Interviewer: How does a nanobody grip a site that mixes greasy side chains with the exposed backbone of a strand? The target is exodeoxyribonuclease V subunit alpha from Pasteurellaceae, and both chains are numbered sequentially.

Target: MKGYRADCVAQVLQSAVENYADFLHYIQSLSAQNAQLEDNILAEVFAKFNSVRFLTALRTGEFGVEQLNQSIAEKLRQKGLLQFKHSRDWYLGQPVMVNRNDNNVGLFNGDIGIYLGNRRVWFETGDGYKSVSISRVPSHETAFVMTVHKSQGSEFPHTFLVLPTENSPILSKELIYTALTRAKKQLTVFTAENIWKSAVRNPIKRQSGLGNLLSINNRA

Starting nanobody: EVQLQASGGGLVQAGGSLRLSCAASGSISDGYIWAWYRQSPGKERELVAKSLGGLTAIADSVKGRFTISNDAAKNTVDLQMNSLKPEDTAVYYCNARSILPGPRSSGDADVWGQGTQVTVSS

Structure prediction before any mutation:
Amino acid sequence: MKGYRADCVAQVLQSAVENYADFLHYIQSLSAQNAQLEDNILAEVFAKFNSVRFLTALRTGEFGVEQLNQSIAEKLRQKGLLQFKHSRDWYLGQPVMVNRNDNNVGLFNGDIGIYLGNRRVWFETGDGYKSVSISRVPSHETAFVMTVHKSQGSEFPHTFLVLPTENSPILSKELIYTALTRAKKQLTVFTAENIWKSAVRNPIKRQSGLGNLLSINNRA
Amino acid sequence: EVQLQASGGGLVQAGGSLRLSCAASGSISDGYIWAWYRQSPGKERELVAKSLGGLTAIADSVKGRFTISNDAAKNTVDLQMNSLKPEDTAVYYCNARSILPGPRSSGDADVWGQGTQVTVSS
């Protein structure tokens, strides 16, 4: 099938550069102007970030969420869109996802924040926006990419799904369905042809079912 | 160079049914999302249903009443509309959109058919 690309991480990284550029340029302009982070500005920041979402099925490996986030951050730095000495430092424009509930700061597993400088990470709330000091943010990870199940209940104008190059029990019809339902307007899939055909054609027939596979981590 | 032709629209009384068909002039692989959209006067175009490799998703506003299906032998994607209501009155458009990344060889990432009018009378 023409148009299916084998699995190259470089293609994912290039796509992330193209799709995060508008978001990161906007943040750089806010910093250069010493803009006040009022609700209308924060709404634009989050709207630009949420215009795309990169999803993967795996946590580890070349196509896992951990390595993809590190590689994307480094590629964005090489392109001048991020500035950091070490990728584990806080840096302007860094999106993070909270990994653990913390009632003291009112943050919950799966909450997404963006570091906007001055040692503050900003989060969307039901009542607007709140900032949390970087010293008070609970366990978290960089969130340019997340796992499919961590995006539960959300839709994005453009959803990107990254599949691994080797077959895996987690690659199933239900995984593809979940990505399809996240995509408001467009779905782009990074996959090898054989992996795609296997995932689309094969239902999960195991006793545990797709829900068990997709929920290997905590619920959000 | 895929071209799409939508058909099957018409006038129907509330509670009735219609079946819309979207025929493709070229081969559309399982690398495309086939979709039906509709547009009522004065409103933005909205998604009704989409299909990818046999997987389907239906908009909440029509869930339980509309279904989307593919017919590989006819190279069509159909929208079965049951229990029609006056608010379903719209021009219905079919669409095919590639899921593949990278530069599109011909710029055919997004293909639209001509609309077909559906009118549901009270």

Designer: It has to cover the nonpolar surface while satisfying the backbone's hydrogen bonds. Every structure and binding effect here is computed, not measured.

Interviewer: Each step modifies the template, the best design so far. We begin with the binder's Gly53 to Gln in CDR2 and Ile99 to Val in CDR3.

Designer: Gly53 grazes target Val200. Ile99 touches target Leu187, Val189 and Trp196, pairing backbones with Val189. The variant is a better predicted binder and becomes the template. The pose shifts, Val99 keeps those contacts, and Gln53 meets Val200 and forms a backbone hydrogen bond with Lys173. That added grip may explain the gain.

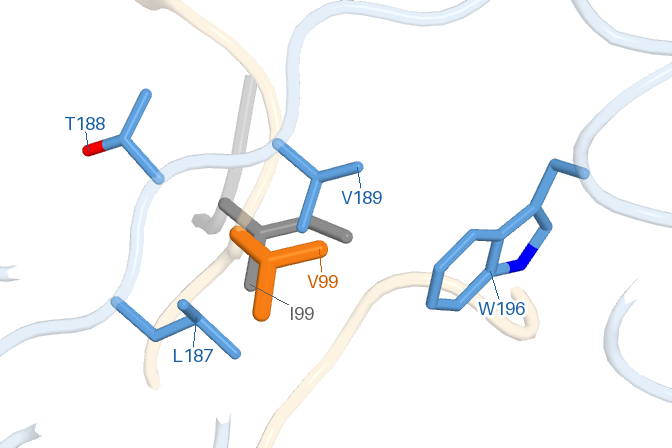
Ile99 to Val near target Leu187, Val189 and Trp196, with the old side chain gray, the new orange and target residues blue. Only one of the repeated predictions is pictured each time, with dashes for its possible hydrogen bonds; some don't hold up in repeat predictions, and the text doesn't count them.

Interviewer: What about Asp30 to Phe in CDR1, Gly54 to Gln and Pro101 to Thr?

Designer: Asp30 hydrogen-bonds to target Tyr4 and Trp196 and forms a salt bridge with Lys197. Gly54 has no regular partner; Pro101 rests on target Thr188 and Phe190. This comes out far behind in the prediction, without a reliable pose. Losing the charge or reshaping either loop could be responsible.

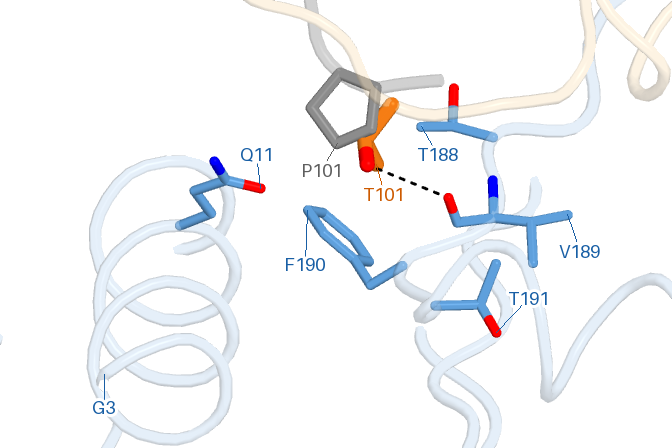
Pro101 to Thr near target Thr188 and Phe190.

Interviewer: And Leu55 to Pro, Arg97 to Ile and Ser106 to Leu?

Designer: Leu55 lies against the target helix at Lys173, Ile176 and Tyr177, Arg97 hydrogen-bonds to target Gln186, and Ser106 makes no lasting contact. The result is a much poorer predicted binder, with no dependable placement. Proline may distort CDR2, and isoleucine's side chain cannot hydrogen-bond.

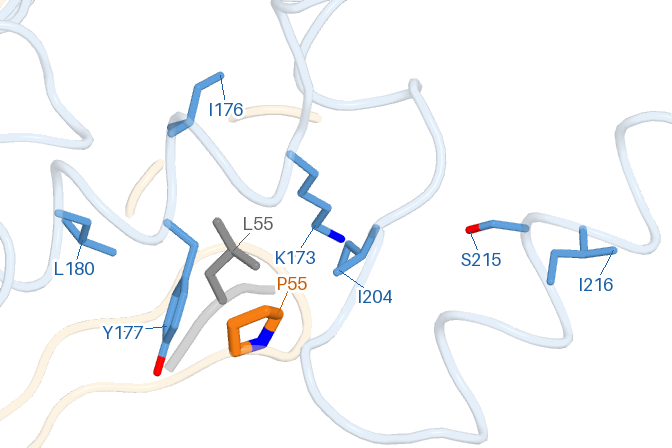
Leu55 to Pro near target Lys173, Ile176 and Tyr177.

Interviewer: Take Ile33 to Met, Gln53 to Ala and Arg97 to Gln.

Designer: Ile33 touches target Leu180 and Leu187; Gln53 and Arg97 sit as described. The prediction puts this ahead, making it the template. In a shifted pose, Met33 also reaches Gln186, and Gln97 hydrogen-bonds to the backbone of Lys185 and Leu187. Ala53 preserves glutamine's contacts, while contacts with target Tyr4 disappear. Satisfying the strand's backbone plausibly helps, though no mutation is isolated.

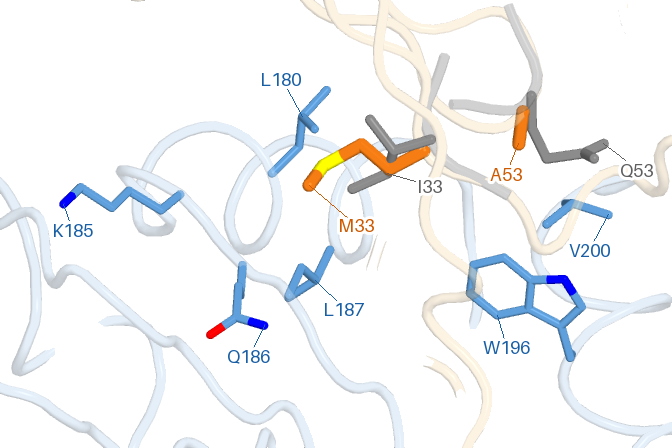
Ile33 to Met and Gln53 to Ala near target Leu180, Leu187 and Val200.

Interviewer: How about Ser98 to Lys and Leu100 to Met?

Designer: Ser98 brushes target Leu187, and Leu100 contacts Val189 and Trp196. Predicted binding is about level, so the template stays. Lys98 finds no partner, and Met100 touches Thr191 and Trp196, apparently an even trade.

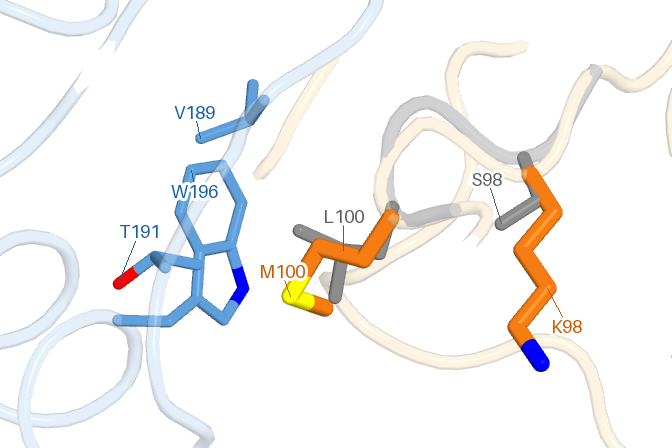
Leu100 to Met and Ser98 to Lys near target Val189, Thr191 and Trp196.

Interviewer: Leu52 to His with Gly54 to Asn?

Designer: Leu52 nestles among target Ile176, Leu180 and Trp196, while Gly54 is free. The pair falls far behind in the prediction, and its pose is uncertain. Polar histidine may suit that greasy patch badly, or the loop may need glycine's flexibility.

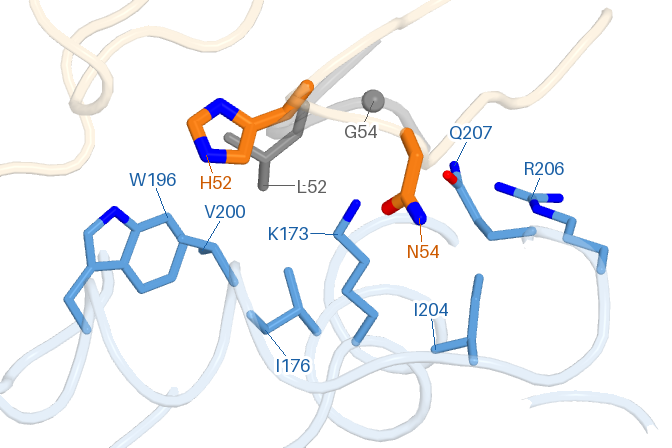
Leu52 to His and Gly54 to Asn, overlaid on the template's pose near target Ile176 and Trp196.

Interviewer: What of Leu52 to Thr with Ala53 to Tyr?

Designer: Leu52 occupies that patch, and Ala53 contacts target Val200 and Lys173. This is a far poorer predicted binder, with no convincing pose. Threonine could underfill the patch, or tyrosine could crowd the interface.

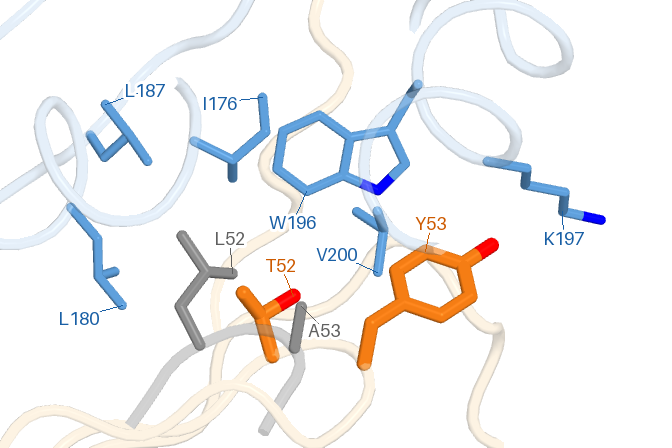
Ala53 to Tyr and Leu52 to Thr near target Leu180, Trp196 and Val200.

Interviewer: In CDR1, Asp30 to Arg and Gly31 to Trp?

Designer: Asp30 hydrogen-bonds to target Trp196, which Gly31 only skims. The prediction hardly moves, and the template stands. The pose shifts and Trp31 leans on Glu193 and Trp196, but Arg30 lacks the hydrogen bond and Leu100 leaves Trp196. Gains and losses may cancel.

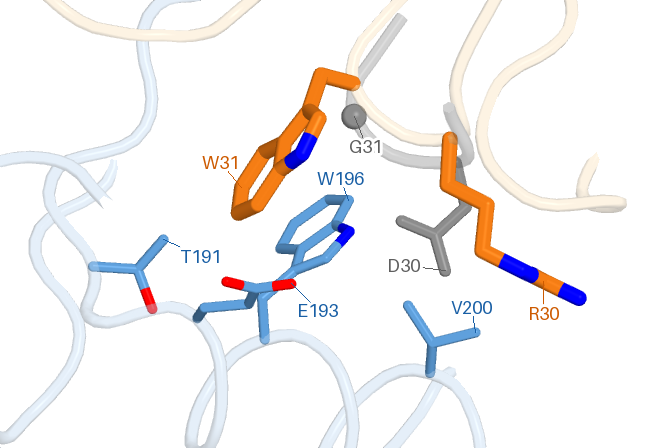
Asp30 to Arg and Gly31 to Trp near target Glu193 and Trp196.

Interviewer: Suppose we have Asp30 to Glu and Leu52 to Phe.

Designer: Both original residues engage target Trp196, one by hydrogen bond, one by packing. The variant lands far behind in the prediction, with no trustworthy pose. Glutamate keeps the charge, so I suspect the rigid ring fits poorly, but the effects are inseparable.

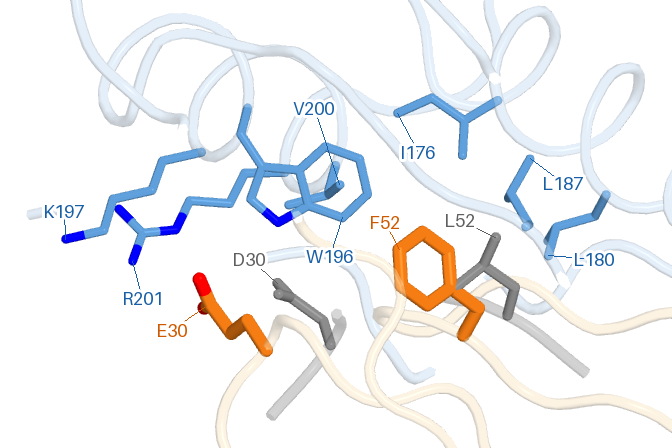
Leu52 to Phe and Asp30 to Glu near target Leu180, Trp196 and Lys197.

Interviewer: And Asp30 to Tyr with Leu52 to Met?

Designer: Starting from those same contacts, we get a poorer predicted binder. Tyr30 lies against target Trp196 and Lys197 without the hydrogen bond, and Met52 exchanges Ile176 for Leu187. Either loss could matter.

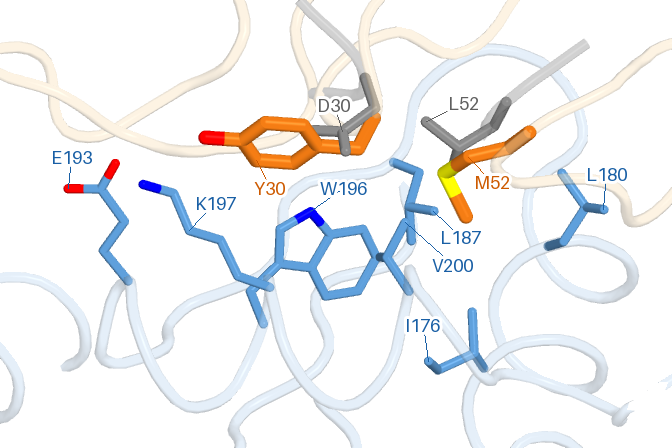
Leu52 to Met and Asp30 to Tyr near target Ile176, Leu187 and Trp196.

Interviewer: What happens with Met33 to Tyr and Leu100 to Asn?

Designer: Met33 spans target Leu180, Gln186 and Leu187; Leu100 covers Val189 and Trp196. This design is a much poorer predicted binder. The pose shifts, and Tyr33 hydrogen-bonds to the Lys185 backbone while Gln97 loses that bond. Asn100 makes only glancing contact, and both positions 33 and 99 leave Leu187. Lost nonpolar packing is the likely cost.

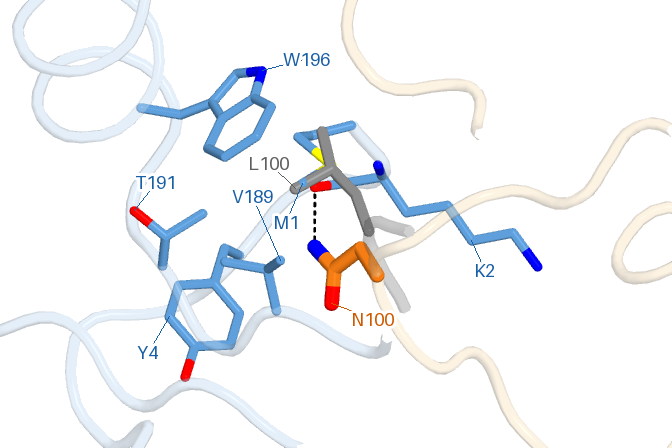
Leu100 to Asn near target Val189, Thr191 and Trp196.

Interviewer: Ser98 to His and Gly102 to Ala?

Designer: Ser98 grazes target Leu187, and Gly102 grazes target Gln11. They come out roughly even with the template in the prediction and are not kept. Neither replacement holds a contact, suggesting these positions contribute little.

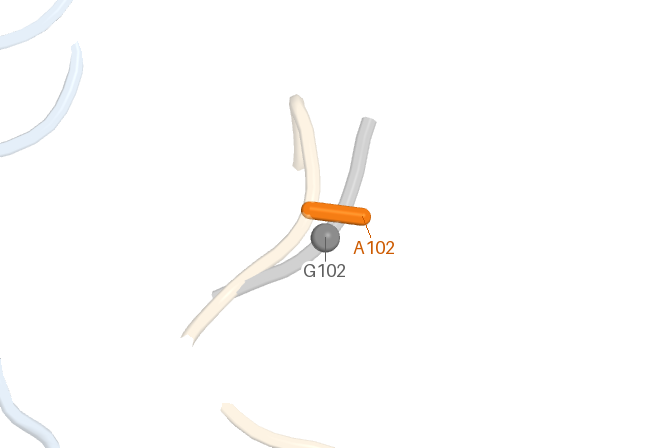
Gly102 to Ala, with no target residue close enough to draw.

Interviewer: Consider Gly31 to Leu and Ala57 to Val.

Designer: Gly31 skims target Trp196, and Ala57 in CDR2 has no steady partner. The variant comes out ahead in the prediction and takes over as template. With the pose shifted, Leu31 bridges Tyr4 and Trp196, Val57 reaches Leu180, and Leu100 moves from Trp196 to Tyr4. Together they probably bury more nonpolar surface.

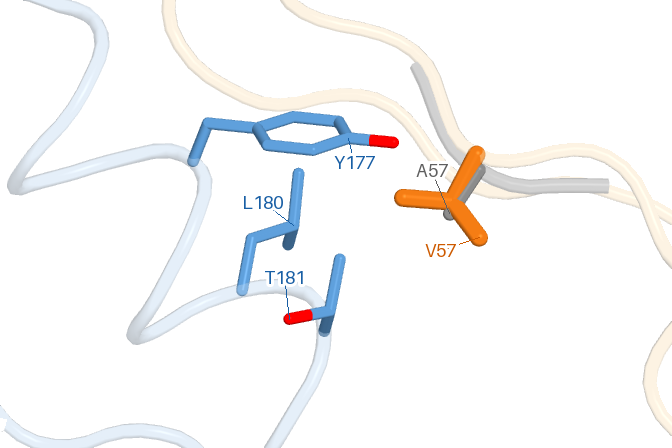
Ala57 to Val near target Tyr177, Leu180 and Thr181.

Interviewer: And Ala53 to Phe with Asp108 to Glu in CDR3?

Designer: Ala53 touches target Val200, while Asp108 has no stable contact. This comes out behind in the prediction. Phe53 still meets Val200 and Glu108 stays free, but Asp30 loses its bond to Trp196 and Leu52 loses Ile176. The ring may be nudging its neighbors away.

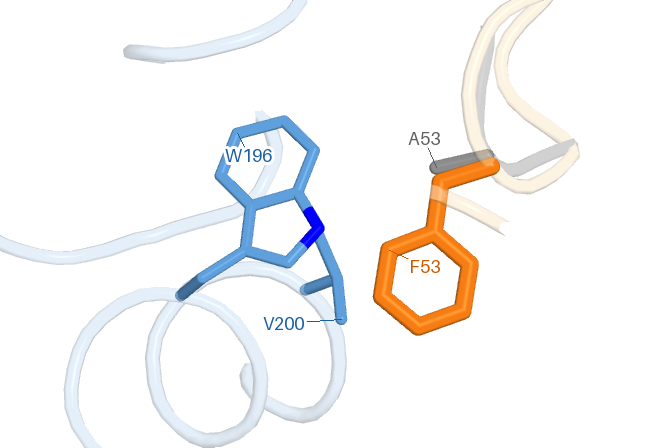
Ala53 to Phe near target Trp196 and Val200.

Interviewer: Which design is best overall?

Designer: The template carrying Leu31, Met33, Ala53, Val57, Gln97 and Val99. It is a far better predicted binder than the start, with a confidently modelled interface.

Final nanobody: EVQLQASGGGLVQAGGSLRLSCAASGSISDLYMWAWYRQSPGKERELVAKSLAGLTVIADSVKGRFTISNDAAKNTVDLQMNSLKPEDTAVYYCNAQSVLPGPRSSGDADVWGQGTQVTVSS

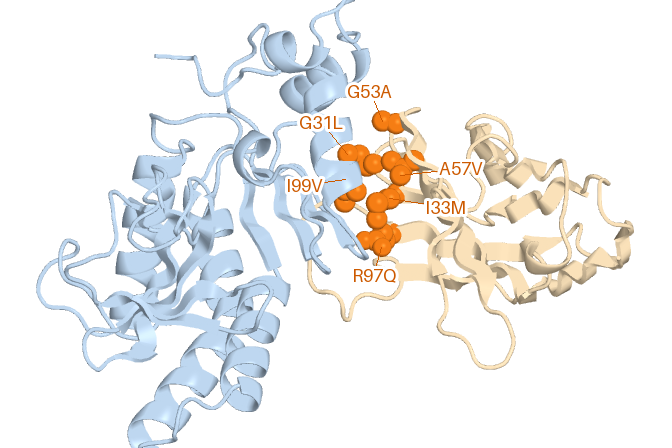
The final complex, target pale blue and binder pale orange, with side chains that differ from the start as orange spheres.

Interviewer: So what does this target want?

Designer: The predictions favor aliphatic side chains at binder positions 31, 33, 52, 55 and 57, covering target Ile176, Tyr177, Leu180, Leu187 and Trp196. Along the target strand, they favor Gln97 bonding to backbone, Val99 pairing with Val189, and Pro101 against Phe190, with a nonpolar residue at 100. Binder Lys50 bonds to the backbone of Leu180 and Ala183, and Asp30 to Trp196.

They argue against replacing Leu52 or Gly54, aromatic rings at 33 or 53, proline at 55 and asparagine at 100. Each of those changes comes with other mutations, so the individual warnings remain inferences.